Client: The target is a DUF1858 domain-containing protein from Hyphomicrobiales: MGKQTITLETPMDVVMSRHPEVLPVLLALRIHCVGCPLSAFHSVSDAALEHSRDPEEFHASLMSAIAAAGSR

The starting antibody Fv, numbered sequentially along each chain, is: VH: QVQLVQSGAEVKKPGSSVKVSCKASGYTFNDHNIEWVRQAPGQGLEWMGIIMPAFGVTDYNQRFKGRVTITADESTSTAYMELSSLRSEDTAVYYCARTSPDLGDSLDLWGQGTLVTVSS VL: DIVMTQTPLSLSVTPGQPASISCRSSQSLLLHGGVNALHWYLQKPGQSPQLLIYEASNRASGVPDRFSGSGSGTDFTLKISRVEAEDVGVYYCMQALQNPATFGQGTKLEIK

The predicted pose of the binder on its target:
């Protein structure tokens, strides 16, 4: 833990299944990928752009949650 | 007693900055997000931004991007909102409010509000 | 940004009579799980806003059952079955579908 475990190209369904700790981040940013059948087809970058967000900032927010969970 | 207590009223000059504090008590600070909402005199409510204290994640209303910074100190259970480059149009009551995940991410607890007056 | 439109903007009600407030959004607030990201708040005179209804139809703790919310998608209604003096204030709907969250203009309720 602490290695980069997801990238801009990682599908969102993979992100959510492997790192459920990102779900609260998605809710706070009001990005509603939970239960969406398209999440298997959208990368981290795709999700950010669909919600008019900078992909690098979005990725950093997800990594903050992953890092916080790893240090617990 | 579950509450959010904000810092006192401020009078500021244009071009300066203000930092409003919001101290949480009676609940686990990291279990909830803190959102900031302002209300100009006689006007409605305007969302400013959100912080997730557990992860340090923030999001801001683009109207304030570049002027608003929201932070949290877990050790004191306190959130802060700093607004820079103040203008007379920033005169408002500033509220902090708690997001409740169990209540659909609604704002179920509000601070008492902090009046910030910006005048020459 | 999602625009929230409330009607009426002002409402004067005889005590004991019903009241109804409409909130319309510029986009659907319905999430995939069948939940609407729409909340109602009351700001009593001189007070902070307080949560009344979350997710369109659920009463918050301590809210009397004379308050009810309904609607889905873009059209929502808050109803008060029998208005009491303590109900005076400004009612706001809020969408929490996307950031920035946005509020309706408010509906001021008065007793006549």
């Amino acid at each position: 833990m602490g290695k980069q475990t997801i990238t801009l190209e990682t599908p969102m369904d993979v992100v959510m299944s492997r790192h459920p700790e990102v779900l609260p981040v998605l809710l706070a940013l009001r990005i509603h990928c939970v239960g969406c059948p398209l999440s298997a087809f959208h990368s981290v970058s795709d999700a950010a752009l669909e919600h008019s967000r900078d992909p690098e900032e979005f990725h950093a927010s997800l990594m903050s949650a992953i890092a916080a969970a790893g240090s617990r | 007693q579950v509450q959010l207590v904000q810092s006192g009223a401020e009078v500021k000059k244009p071009g300066s900055s203000v930092k409003v504090s919001c101290k949480a008590s009676g609940y686990t600070f990291n279990d909830h997000n803190i959102e900031w909402v302002r209300q100009a005199p006689g006007q409605g409510l305007e969302w400013m931004g959100i912080i997730m204290p557990a992860f340090g994640v923030t999001d801001y209303n683009q109207r304030f991007k570049g002027r608003v910074t929201i932070t949290a100190d877990e050790s004191t259970s306190t959130a802060y909102m700093e607004l820079s480059s103040l203008r007379s149009e920033d005169t408002a009551v500033y509220y902090c409010a708690r997001t409740s995940p169990d209540l659909g991410d609604s704002l179920d607890l509000w601070g008492q509000g902090t009046l910030v007056t910006v005048s020459s | 940004d999602i625009v929230m439109t409330q009607t009426p903007l002002s409402l004067s009600v005889t005590p004991g009579q019903p009241a109804s407030i409409s909130c319309r959004s510029s986009q659907s607030l319905l999430l995939h799980g069948g939940v609407n990201a729409l909340h109602w708040y009351l700001q009593k005179p001189g007070q902070s806003p307080q949560l009344l209804i979350y997710e369109a139809s659920n009463r918050a703790s301590g809210v009397p059952d004379r308050f009810s919310g309904s609607g889905s998608g873009t059209d929502f209604t808050l109803k008060i079955s029998r208005v009491e003096a303590e109900d005076v204030g400004v009612y706001y709907c809020m969408q929490a579908l996307q950031n920035p969250a946005t509020f309706g203009q408010g509906t001021k309720l008065e007793i006549k």

Consultant: Every structure and outcome here is a computed prediction, with no lab measurement behind it.

Client: Suppose heavy-chain F55D and D59K are introduced. What happens to binding?

Consultant: It probably weakens greatly. Originally, heavy-chain F55 rests against target V25, A65 and A68, while heavy-chain D59 touches target L29 and forms a salt bridge with R53. The variant has no reliable pose. Lysine may repel R53, and aspartate may suit the nonpolar patch poorly, but their effects can't be separated.

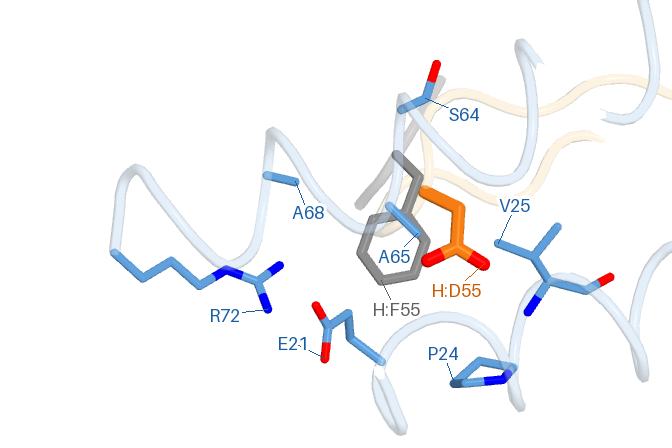
Heavy-chain F55D, overlaid on the earlier pose, with the old side chain gray, the new one orange, and target residues including V25, A65 and A68 blue. Here and below, any dashes link polar atoms that lie close in one sampled model; the text goes by what most predictions agree on, which may be fewer bonds.

Client: Does the light-chain Q98A variant hold the target more tightly?

Consultant: Seemingly not; its predicted grip stays similar. Both side chains only graze target R30, though heavy-chain V57 loses contact with target S61. The starting design remains the current lead.

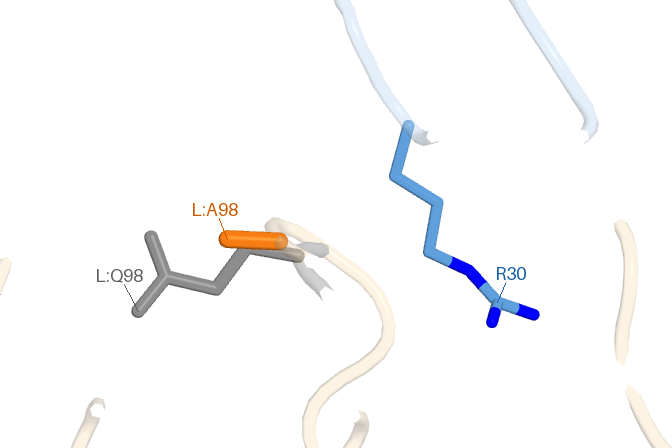
Light-chain Q98A beside target R30.

Client: State how heavy-chain F55M with light-chain N99R alters the interaction.

Consultant: The predicted interaction is sharply diminished. Light-chain N99 normally lies against target R30, hydrogen-bonding to it and to the backbone of A28. Arginine there may be too long and repel R30, while methionine replaces the ring on the nonpolar patch. Without a dependable pose, either could be responsible.

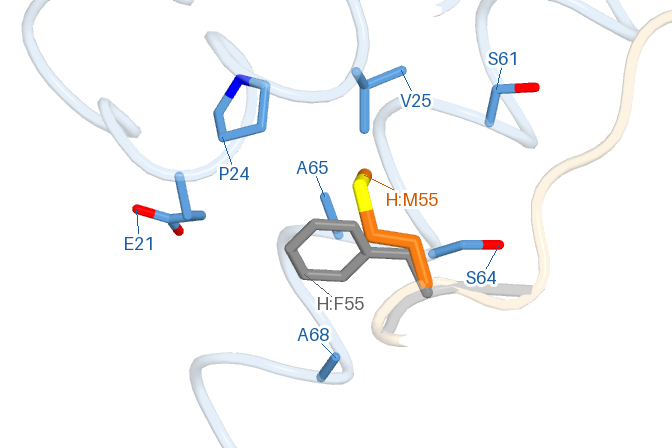
Heavy-chain F55M, overlaid on the earlier pose, near target V25, A65 and A68.

Client: Assume heavy-chain A54I and light-chain Q98E are introduced. Is binding predicted to drop?

Consultant: No, it's predicted to rise, and this becomes the current lead. Heavy-chain A54 brushes target A68 and R72, whereas isoleucine makes no persistent contact. Light-chain E98, like glutamine, only skims target R30. Its negative charge might favor that arginine, but the contacts don't explain the gain, and neither replacement is isolated.

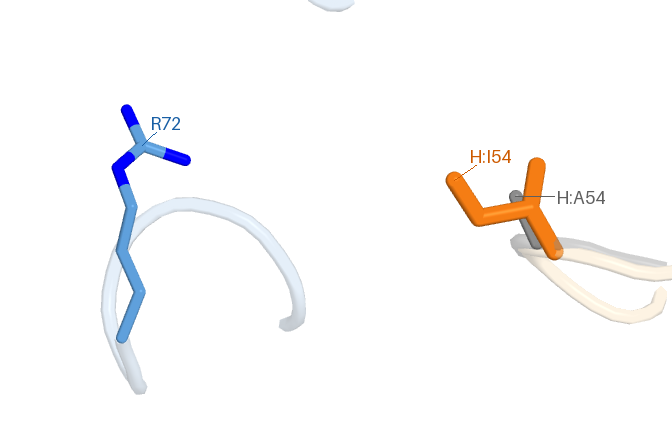
Heavy-chain A54I beside target R72.

Client: How's binding affected by heavy-chain I50L?

Consultant: Positively, in the prediction, so the current lead takes it on. Both residues sit against target A28. Leucine branches farther from the backbone, which may fit that small alanine better.

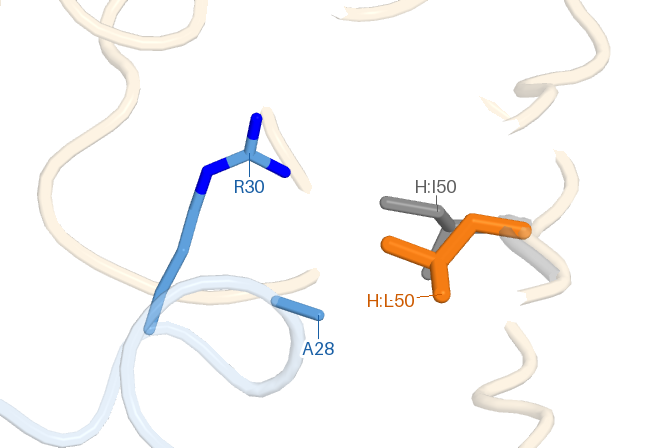
Heavy-chain I50L with target A28 and R30.

Client: Suppose the next step brings heavy-chain M52P and light-chain N99M. What happens?

Consultant: Binding is expected to weaken severely, and the variant can't be placed confidently. Heavy-chain M52 covers target P24, V25 and A28; proline has less reach and may distort the loop. Methionine, in turn, can't reproduce light-chain N99's hydrogen bonds. Either loss could matter.

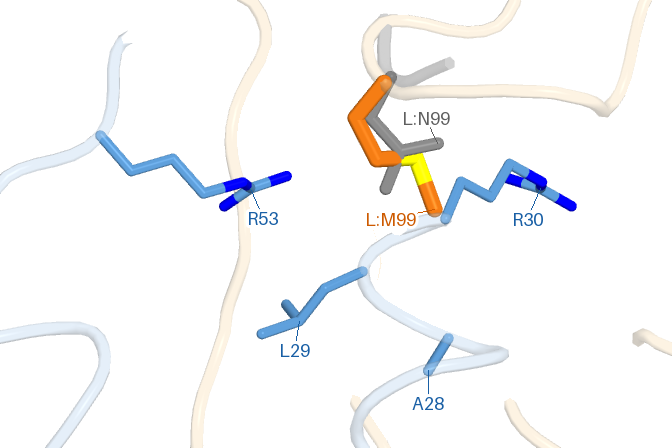
Light-chain N99M, overlaid on the earlier pose, near target A28 and R30.

Client: Does the heavy-chain F55N variant hold on more tightly?

Consultant: Seemingly yes; modelled binding improves, making this the current lead. Asparagine keeps only target A65 of the ring's partners. Target R30 also loses its hydrogen bonds with light-chain N99 and the heavy-chain D105 backbone, along with its packing against light-chain A96. These losses leave the improvement unexplained.

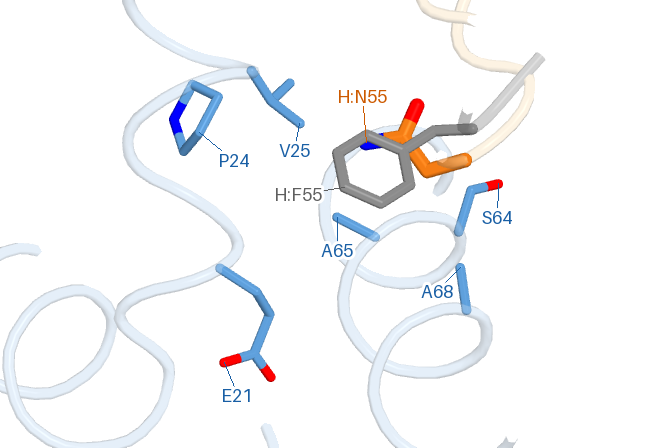
Heavy-chain F55N near target V25, A65 and A68.

Client: State how heavy-chain N55R with light-chain L31F alters the interaction.

Consultant: It is predicted to be greatly diminished. In the current lead, heavy-chain N55 meets target A65 and light-chain L31 meets target H32. Both replacements are bulkier and might crowd those spots, but no trustworthy pose emerges to show it.

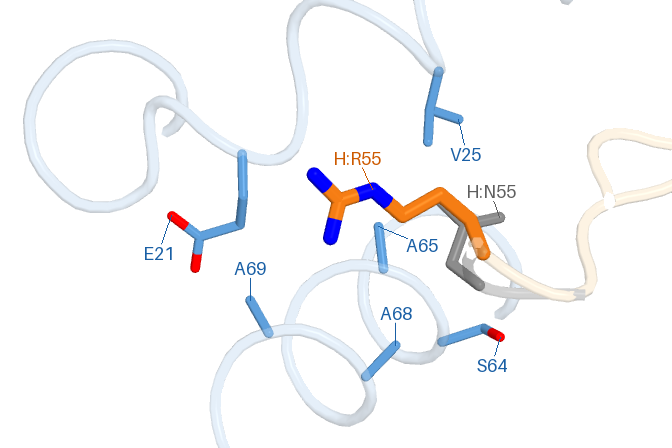
Heavy-chain N55R near target E21, V25, A65 and A68.

Client: Assume light-chain N99D is introduced alone. Is binding predicted to drop?

Consultant: Yes, it's predicted to drop steeply, with no reliable pose. The asparagine lies against target R30 and hydrogen-bonds to the backbone of A28. Aspartate is similar in size but lacks the amide's hydrogen-bond donor. That suggests donating to the backbone matters more than offering R30 an opposite charge.

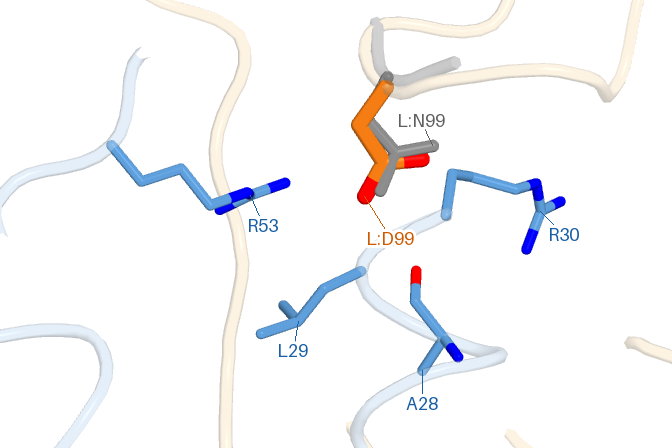
Light-chain N99D, overlaid on the earlier pose, near target A28 and R30.

Client: How's binding affected by heavy-chain N55Y with light-chain E98H?

Consultant: Negatively, by prediction. Tyrosine reaches beyond target A65 to V25 and A68, and light-chain N99 regains its hydrogen bond to target R30. Histidine grazes target H51 as well as R30, but gives up glutamate's charge. The added contacts don't account for the decline, and either replacement could cause it.

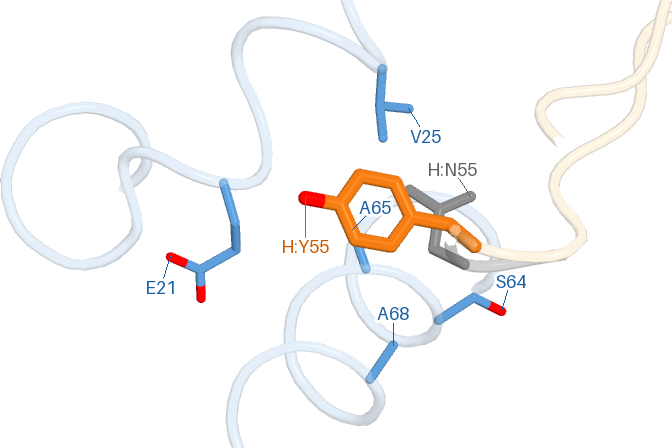
Heavy-chain N55Y near target V25, A65 and A68.

Client: Suppose heavy-chain L50I and light-chain N99R go in together. What happens?

Consultant: Predicted binding falls heavily, and the pose becomes uncertain. Isoleucine undoes the earlier favorable replacement beside target A28. Arginine removes the amide that bonds to that residue's backbone and may bring positive charge near target R30. Both plausibly contribute.

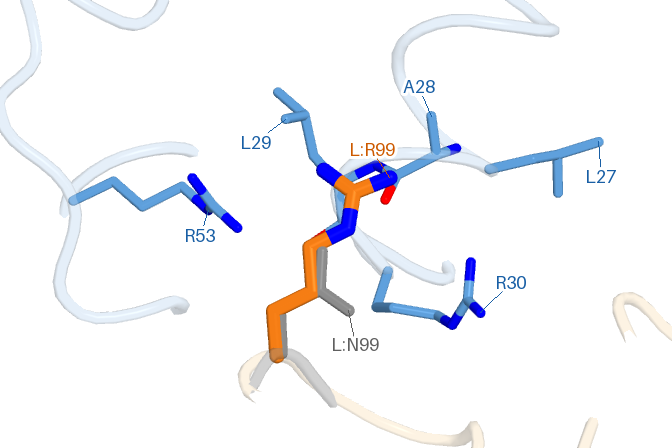
Light-chain N99R, overlaid on the earlier pose, near target A28, R30 and R53.

Client: Does the heavy-chain N33Y variant grip more tightly?

Consultant: Seemingly not; its computed grip loosens greatly. Asparagine hardly reaches target A28, whereas tyrosine presses against it and hydrogen-bonds to the backbone of P24. The contacts alone don't explain this; perhaps fitting in the large ring strains the surrounding loops.

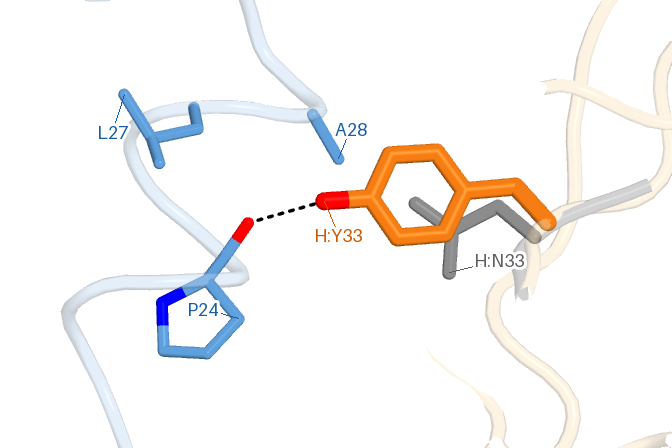
Heavy-chain N33Y with target P24, L27 and A28.

Client: State how heavy-chain N55S alters the interaction.

Consultant: The modelled interaction is diminished. Serine touches target A65 just as asparagine does, so the cause is unclear. Being small and polar is apparently not enough here.

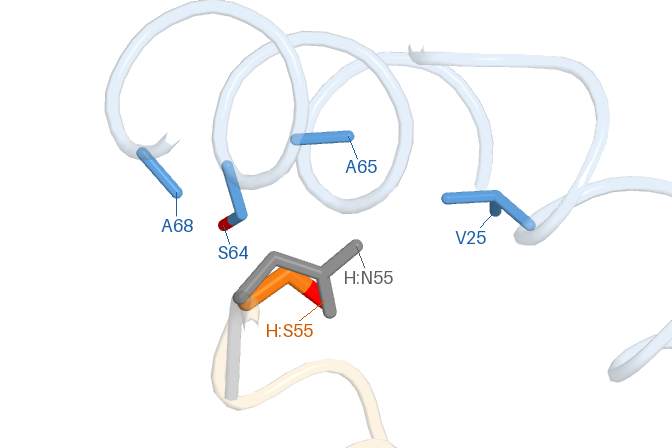
Heavy-chain N55S near target V25, A65 and A68.

Client: Assume heavy-chain L50I and D59E are introduced. Is binding predicted to drop?

Consultant: Yes, it's predicted to drop a long way. Isoleucine still meets target A28, and glutamate keeps the contact with target L29 and the salt bridge to R53. Losing leucine probably costs something, and the longer acid may fit awkwardly, but this step can't apportion the loss.

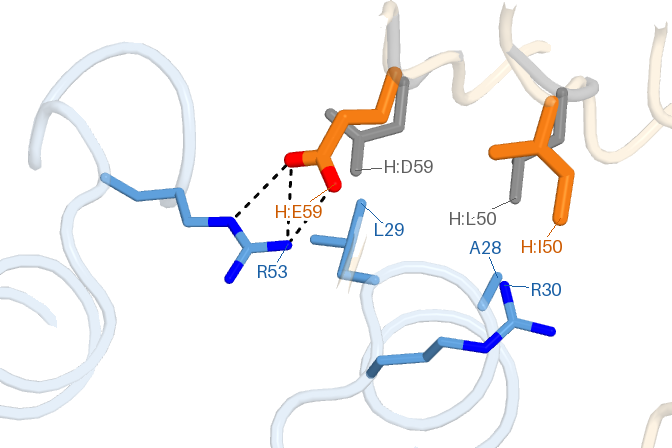
Heavy-chain D59E and L50I with target A28, L29, R30 and R53.

Client: How's binding affected by heavy-chain N30S?

Consultant: It isn't, really, in the prediction. Asparagine only brushes target R72 and serine has no lasting contact, as befits a peripheral position. The current lead keeps asparagine.

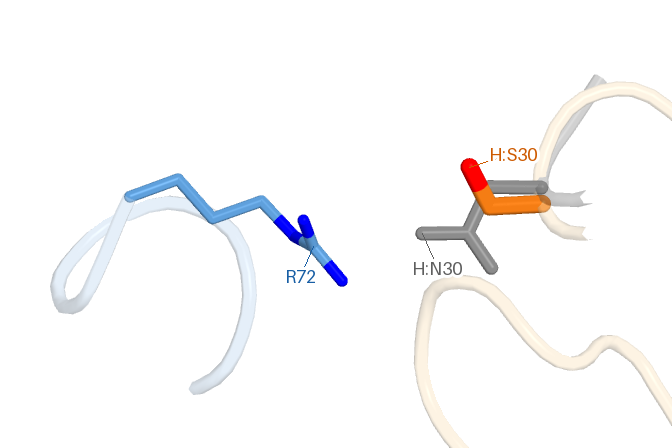
Heavy-chain N30S beside target R72.

Client: Suppose heavy-chain V57I and light-chain L31I are introduced. What happens?

Consultant: Binding is expected to weaken greatly. Heavy-chain I57 keeps target V25 but loses S61, and heavy-chain N55 loses target A65. Light-chain I31 still meets target H32. Light-chain H32 gains packing and a hydrogen bond with target G35, and the heavy-chain D105 backbone bonds to target R30 again. The binder may shift unfavorably, through either replacement.

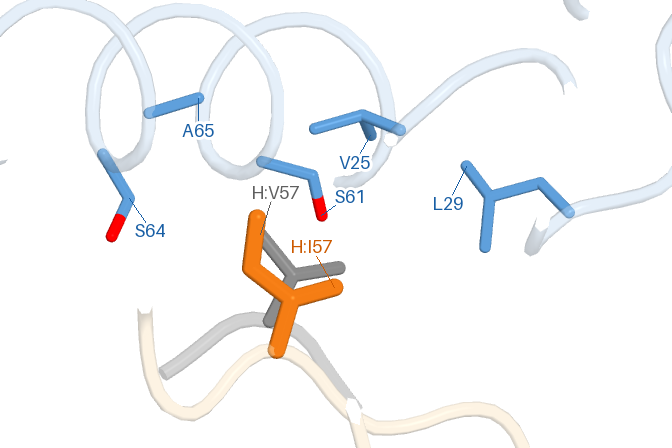
Heavy-chain V57I near target V25, S61 and A65.

Client: Which design comes out best overall?

Consultant: The one carrying heavy-chain I50L, A54I and F55N with light-chain Q98E. Its predicted binding is far better than the starting design's, with moderate confidence in the modelled interface. Its sequence is: VH: QVQLVQSGAEVKKPGSSVKVSCKASGYTFNDHNIEWVRQAPGQGLEWMGLIMPINGVTDYNQRFKGRVTITADESTSTAYMELSSLRSEDTAVYYCARTSPDLGDSLDLWGQGTLVTVSS VL: DIVMTQTPLSLSVTPGQPASISCRSSQSLLLHGGVNALHWYLQKPGQSPQLLIYEASNRASGVPDRFSGSGSGTDFTLKISRVEAEDVGVYYCMQALENPATFGQGTKLEIK

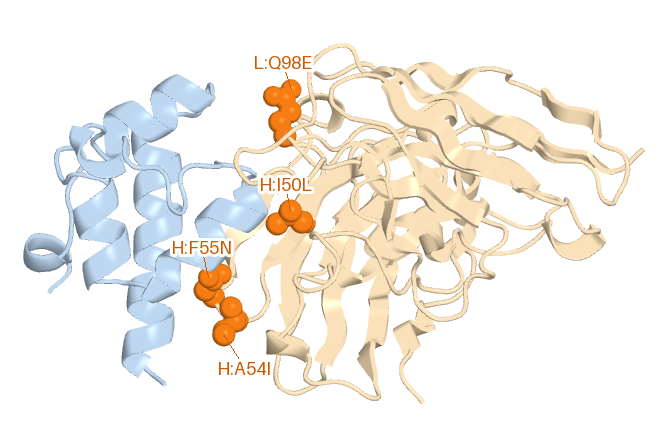
The final complex, with the target pale blue, the binder pale orange, and side chains that differ from the start as orange spheres.

Client: What does this target want from a binder?

Consultant: The predictions favor closely fitted nonpolar side chains along its helices: heavy-chain L50 on target A28, heavy-chain M52 across target P24, V25 and A28, and heavy-chain V57 on target V25 and S61. Beside target A65, heavy-chain N55 is preferred to phenylalanine or serine.

They also favor a neutral amide, light-chain N99, bonding to the backbone of target A28. Acids meet the target's arginines: heavy-chain E35, D59 and E74 pair with target R30, R53 and R72 respectively, though none is varied alone.

Light-chain L31 rests on target H32, and light-chain H32 bonds to the backbone of target V34. The backbones of light-chain A96, light-chain L97 and heavy-chain I54 bond to target R30, H32 and R72 respectively in the final model.

The predictions argue against replacing light-chain N99 or putting tyrosine at heavy-chain position 33. They also suggest caution with conservative-looking pairs of replacements, and with judging a design by the contacts it adds.